Student: The target is a KTSC domain-containing protein from the Bacteroidota/Chlorobiota group: MEHYLNKSGNSPITRFLIEDEKVTVWYNDDTSYSYSYPRAGQPIVDKIKELAVLGEGLATFISQQAKFLYDHKIDKPGT

The starting antibody Fv is: VH: EVTLKESGPALVKPTQTLTLTCTFSGFGVSVSDIDVGWIRQPPGKALEWLANIYMNDDKVYNPSLKNRLTISKDTSKNQVVLTMTNMDPVDTATYYCARLQGLYFDVWGQGTMVTVSS VL: DIQMTQSPSSLSASVGDRVTITCLASEDIDKFVAWYQQKPGKAPKLLIYAASRLQSGVPSRFSGSGSGTDYTLTISSLQPEDFATYYCQQYFTLLLTFGGGTKVEIK

Tutor: None of these binders has been made or tested, so all structures and outcomes are predictions.

Student: Numbering sequentially along each chain, what does heavy Asn56His do? The asparagine, in CDR-H2, lies against target Tyr70 and hydrogen-bonds to it.

Tutor: The variant ranks better and becomes the working design. Histidine still rests on target Tyr70 and hydrogen-bonds to the backbone of both Tyr70 and Asp71. Its ring probably suits this spot by offering a flat face along with polar nitrogens.

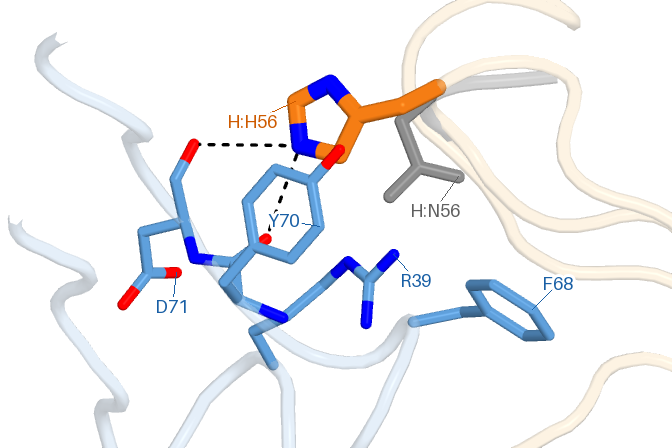
Heavy Asn56His, with the old side chain gray, the new one orange, and target Arg39, Phe68, Tyr70 and Asp71 blue. Dashes in these pictures mark polar contacts in a single prediction; the text goes by what most predictions agree on, which may be fewer bonds.

Student: Light Phe92, in CDR-L3, touches target Gln65 and bonds to it through its own backbone. What about Phe92Thr?

Tutor: The modelled interface improves, and the edit is kept. Threonine gives up the packing but retains the hydrogen bond, and the backbone of light Tyr91 gains one to target Gln65. A smaller side chain may let the loop settle around that glutamine.

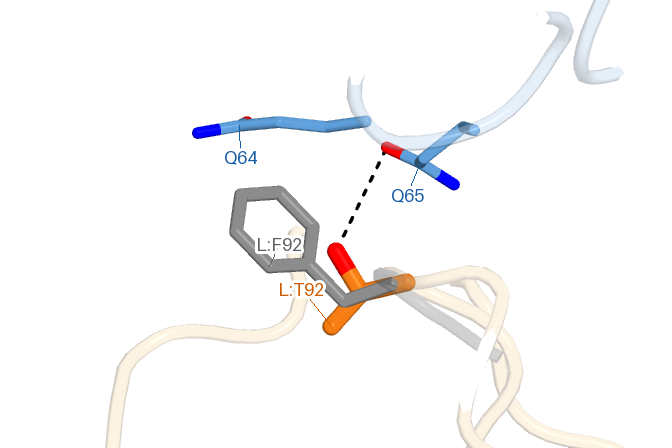
Light Phe92Thr beside target Gln64 and Gln65.

Student: And heavy Val36Ala, at a CDR-H1 position with no lasting target contact?

Tutor: The ranking hardly moves, so valine stays. Alanine makes no lasting contact either, which may be why the trimming matters little.

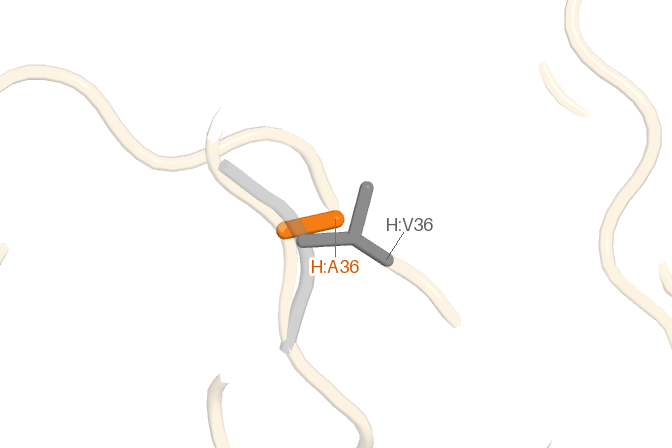
Heavy Val36Ala, with no target residue near enough to draw.

Student: Heavy Met55, in CDR-H2, lies against target Arg39. How does Met55Gln fare?

Tutor: It is disfavored by the calculation, and methionine remains. Glutamine still touches the arginine and even adds a hydrogen bond to it. That bond may not repay the cost of taking a polar amide out of water.

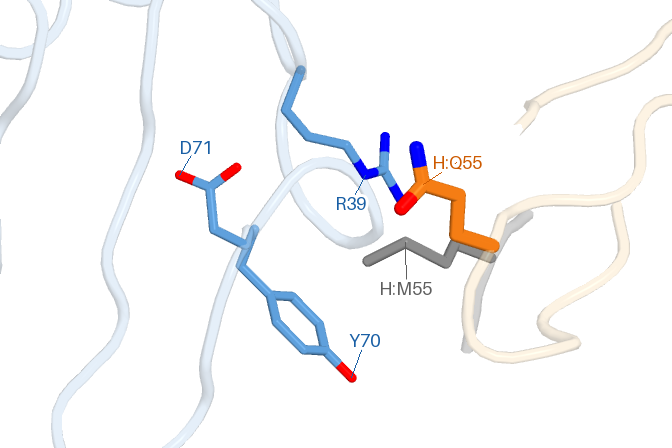
Heavy Met55Gln with target Arg39, Tyr70 and Asp71.

Student: In CDR-H3, heavy Gly102 shares a backbone-to-backbone hydrogen bond with target Arg39. What happens with Gly102Tyr?

Tutor: By the model, this variant is less likely to bind, so it is dropped. Tyrosine lies against target Arg39, Ala40 and Gly41, but the backbone bond disappears. So do the bonds from heavy Gln101 to target Tyr37 and Pro38, and from heavy His56 to target Asp71. The ring probably holds the loop away from the target's main chain.

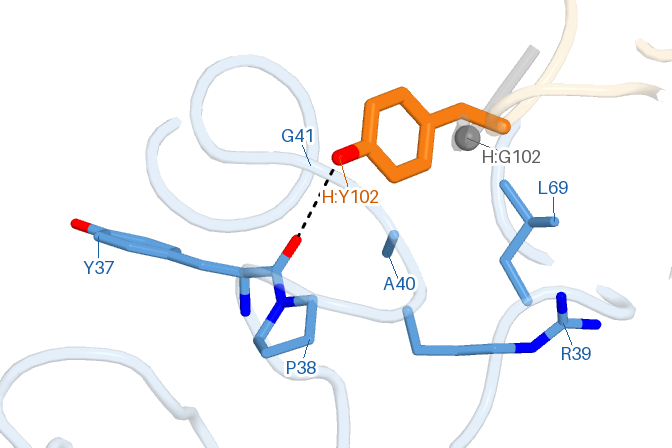
Heavy Gly102Tyr with target Tyr37 through Gly41 and Leu69.

Student: Suppose heavy Asp35Trp comes with light Thr93His. The aspartate, in CDR-H1, touches target Arg39 and forms a salt bridge with it, while the threonine, in CDR-L3, only grazes target Gln64 and Gln65.

Tutor: The pair is about level with the working design, and neither edit is kept. Tryptophan trades the salt bridge for packing against target Arg39, Ala40 and Leu69, and the backbone of heavy Asp33 gains a bond to that arginine. Histidine grazes the same glutamines. New contacts may offset the lost charge pair, but the two edits cannot be judged separately.

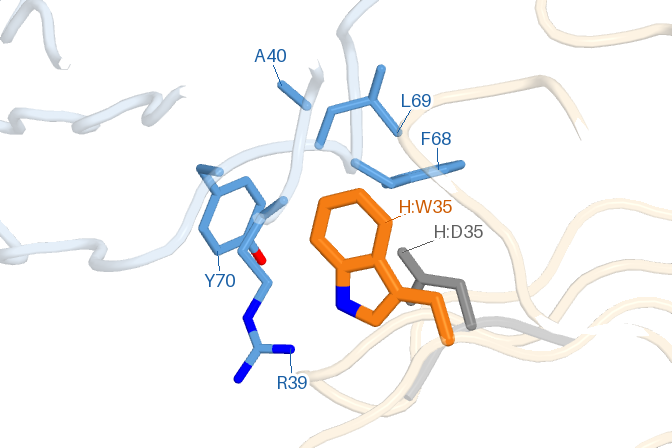
Heavy Asp35Trp among target Arg39, Ala40, Phe68, Leu69 and Tyr70.

Student: Light Asp30, in CDR-L1, forms a salt bridge with target Lys47. What does Asp30Tyr do?

Tutor: It ranks far worse, so aspartate stays. Tyrosine finds no stable partner, and hydrogen bonds vanish from heavy His56, Gln101 and Gly102 to target Asp71, Tyr37 and Arg39, respectively. Losses on the other chain suggest that the salt bridge helps orient the whole Fv.

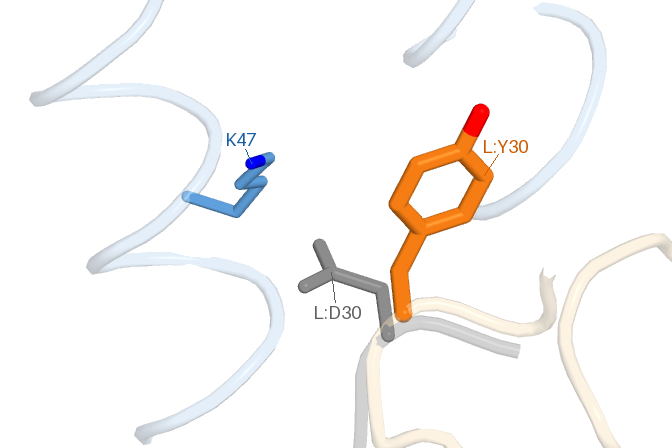
Light Asp30Tyr beside target Lys47.

Student: What about heavy Asp58Leu? This CDR-H2 aspartate rests against target Phe68.

Tutor: The modelled interface deteriorates sharply, and the edit is set aside. Leucine touches both Phe68 and Tyr70 of the target, so the contacts do not explain the drop. Perhaps a short, polar side chain supports the loop's shape.

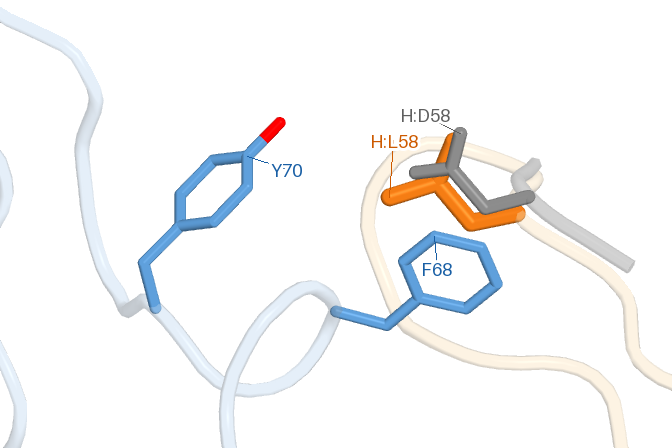
Heavy Asp58Leu with target Phe68 and Tyr70.

Student: Its neighbor, heavy Lys59, has no consistent contact with the target. How does Lys59Tyr compare?

Tutor: It is roughly equal by the score, and lysine is retained. Tyrosine only brushes target Phe68, probably too lightly to matter.

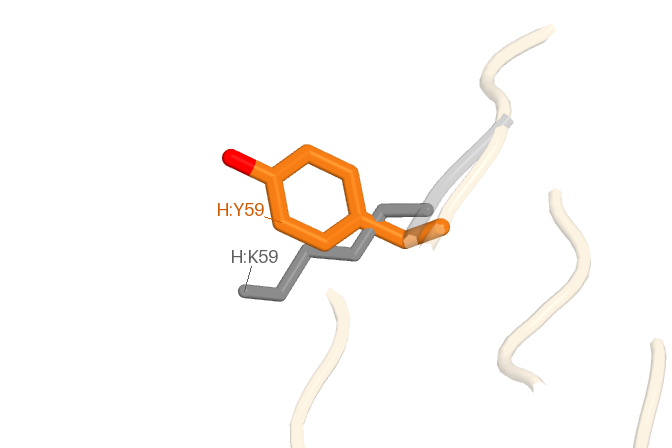
Heavy Lys59Tyr, with no target residue within drawing range.

Student: Heavy Asp106, in CDR-H3, also lacks a consistent contact. What comes of Asp106Ile?

Tutor: The calculation favors it, and it joins the working design. Isoleucine does not engage the target either, and light Thr92 loses its backbone bond to target Gln65, so the contacts leave the gain unexplained. An indirect effect on loop shape or charge is possible.

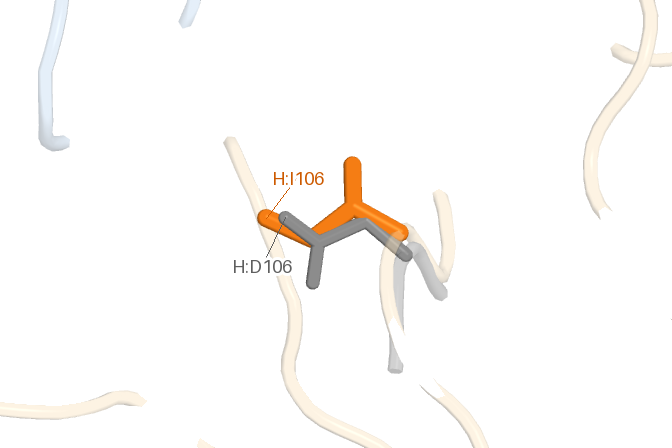
Heavy Asp106Ile, with no target residue close enough to show.

Student: With that isoleucine in place, what does heavy Val36Ala do? The valine still has no lasting contact.

Tutor: Again the ranking is about the same, and valine stays. Alanine remains out of steady contact, so either residue seems tolerated in both backgrounds.

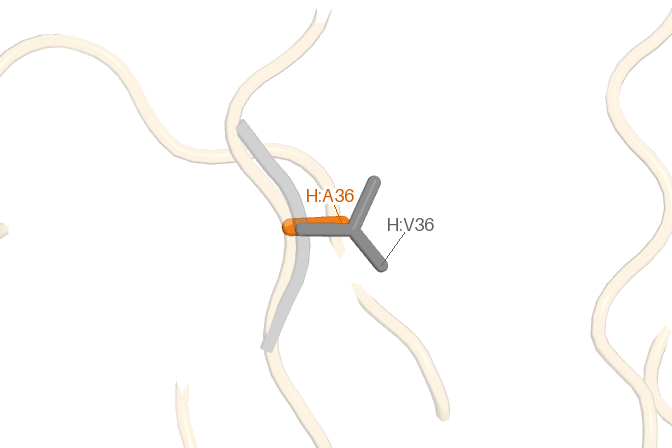
Heavy Val36Ala, with no target residue near enough to appear.

Student: How about heavy Asp58Phe together with heavy Gly102Ile? The aspartate touches target Phe68, and the glycine has its backbone bond to target Arg39.

Tutor: That variant is far inferior by the score and is discarded. The model cannot place it reliably on the target, so there are no new contacts to describe. The result fits the earlier trouble with larger, more hydrophobic residues at both positions, though neither edit can be blamed alone.

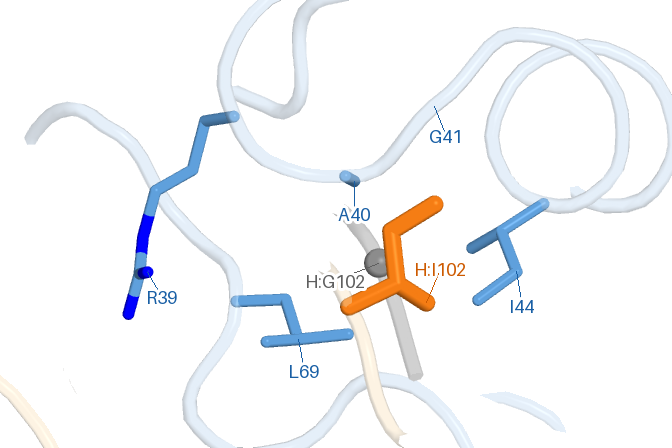
Heavy Gly102Ile with target Arg39, Ala40, Gly41, Ile44 and Leu69.

Student: Light Arg53, in CDR-L2, makes a salt bridge with target Asp46. What follows from Arg53Ser?

Tutor: The model finds it about as likely to bind, and the working design is unchanged. Serine has no lasting target contact, so this bridge appears dispensable, perhaps because water competes well for both charges.

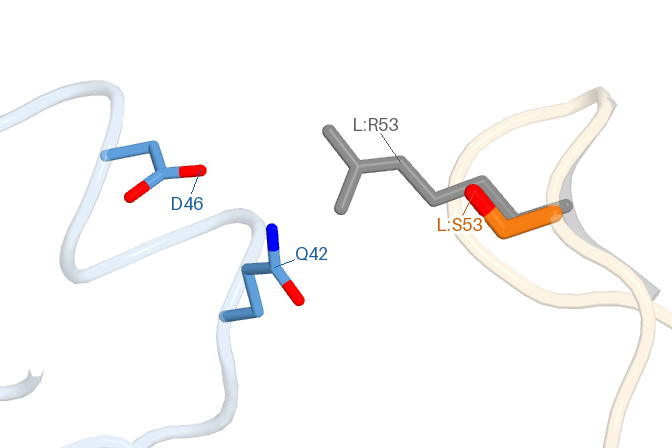
Light Arg53Ser near target Gln42 and Asp46.

Student: Light Phe32, in CDR-L1, sits against target Pro43, Lys47, Phe61 and Gln65. And Phe32Leu?

Tutor: It is strongly disfavored by the calculation, so phenylalanine stays. Leucine only skims target Pro43 and Gln65, and the backbone bond to that glutamine shifts from light Tyr91 to light Thr92. Leucine is hydrophobic too, but apparently lacks the ring's reach across this patch.

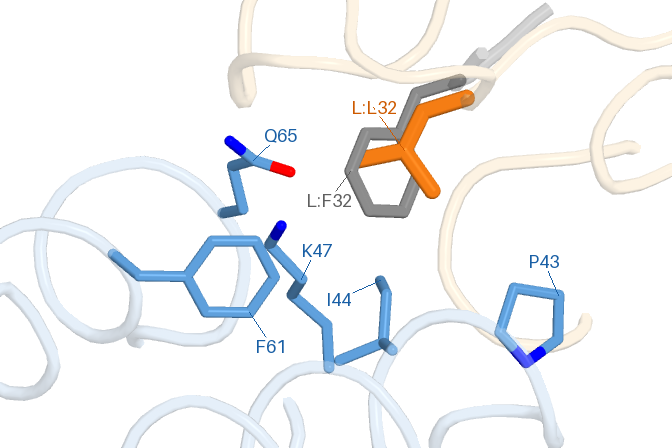
Light Phe32Leu among target Pro43, Ile44, Lys47, Phe61 and Gln65.

Student: What if light Arg53Tyr accompanies light Tyr91Glu? The arginine pairs with target Asp46, and the backbone of Tyr91, in CDR-L3, bonds to target Gln65.

Tutor: The variant ranks better, and both edits are carried forward. Light Tyr53 leans on target Gln42 in place of the salt bridge, light Glu91 keeps the backbone bond, and heavy Leu103 loses its contact with target Ile44. The new packing may help, as may the more negative charge, but neither edit is seen alone.

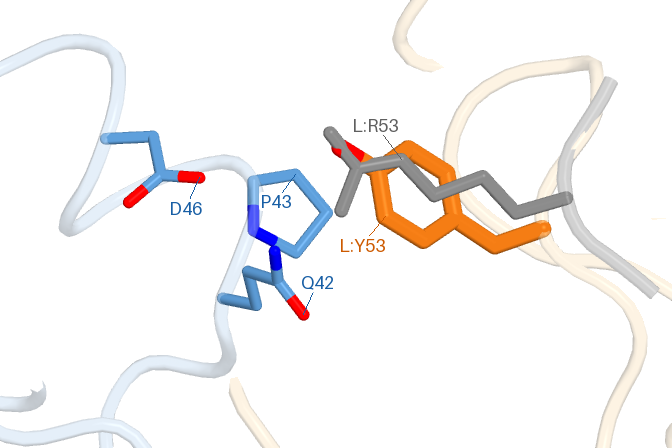
Light Arg53Tyr with target Gln42, Pro43 and Asp46.

Student: Which design is best overall?

Tutor: The one carrying heavy Asn56His and Asp106Ile with light Arg53Tyr, Tyr91Glu and Phe92Thr. It ranks far better than the start, and its interface is predicted with confidence.

Its sequence is: VH: EVTLKESGPALVKPTQTLTLTCTFSGFGVSVSDIDVGWIRQPPGKALEWLANIYMHDDKVYNPSLKNRLTISKDTSKNQVVLTMTNMDPVDTATYYCARLQGLYFIVWGQGTMVTVSS VL: DIQMTQSPSSLSASVGDRVTITCLASEDIDKFVAWYQQKPGKAPKLLIYAASYLQSGVPSRFSGSGSGTDYTLTISSLQPEDFATYYCQQETTLLLTFGGGTKVEIK

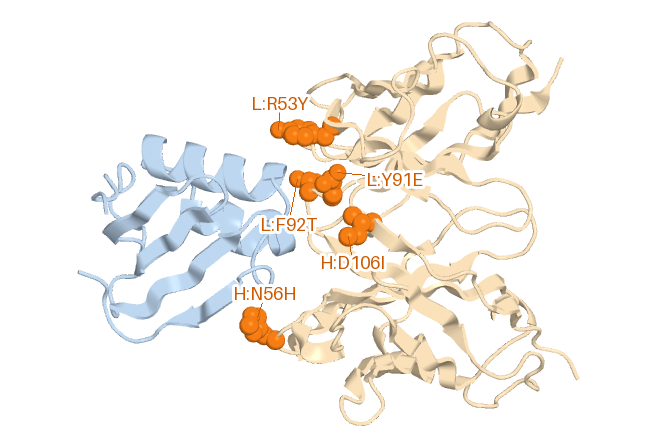
The whole final complex, with the target pale blue, the binder pale orange and the side chains that differ from the start as orange spheres.

Student: So what does this target want from a binder?

Tutor: On the light chain, the predictions favor an aromatic ring at 32, spanning the target's helical Pro43, Ile44, Lys47, Phe61 and Gln65, and an acidic residue at 30 facing target Lys47. They prefer threonine to phenylalanine at light 92, where it joins the backbone of light 91 in bonding to target Gln65. Light Tyr53 and Glu91 are supported only as a pair.

On the heavy chain, they favor glycine at 102, which appears to let it and Gln101 reach the target's backbone from Tyr37 to Arg39. They also favor methionine at 55 against target Arg39, histidine at 56 for the backbone of target Tyr70 and Asp71, and aspartate at 58 beside target Phe68. Isoleucine is preferred at heavy 106 without any steady contact. Heavy Tyr54, Val60 and Leu103 and light Leu94 cover the target's loop around Phe68 and Leu69, though no variant probes them.

The predictions argue against bulk at heavy 102, a hydrophobic replacement at heavy 58, glutamine at heavy 55, a smaller side chain at light 32, and giving up the charge at light 30.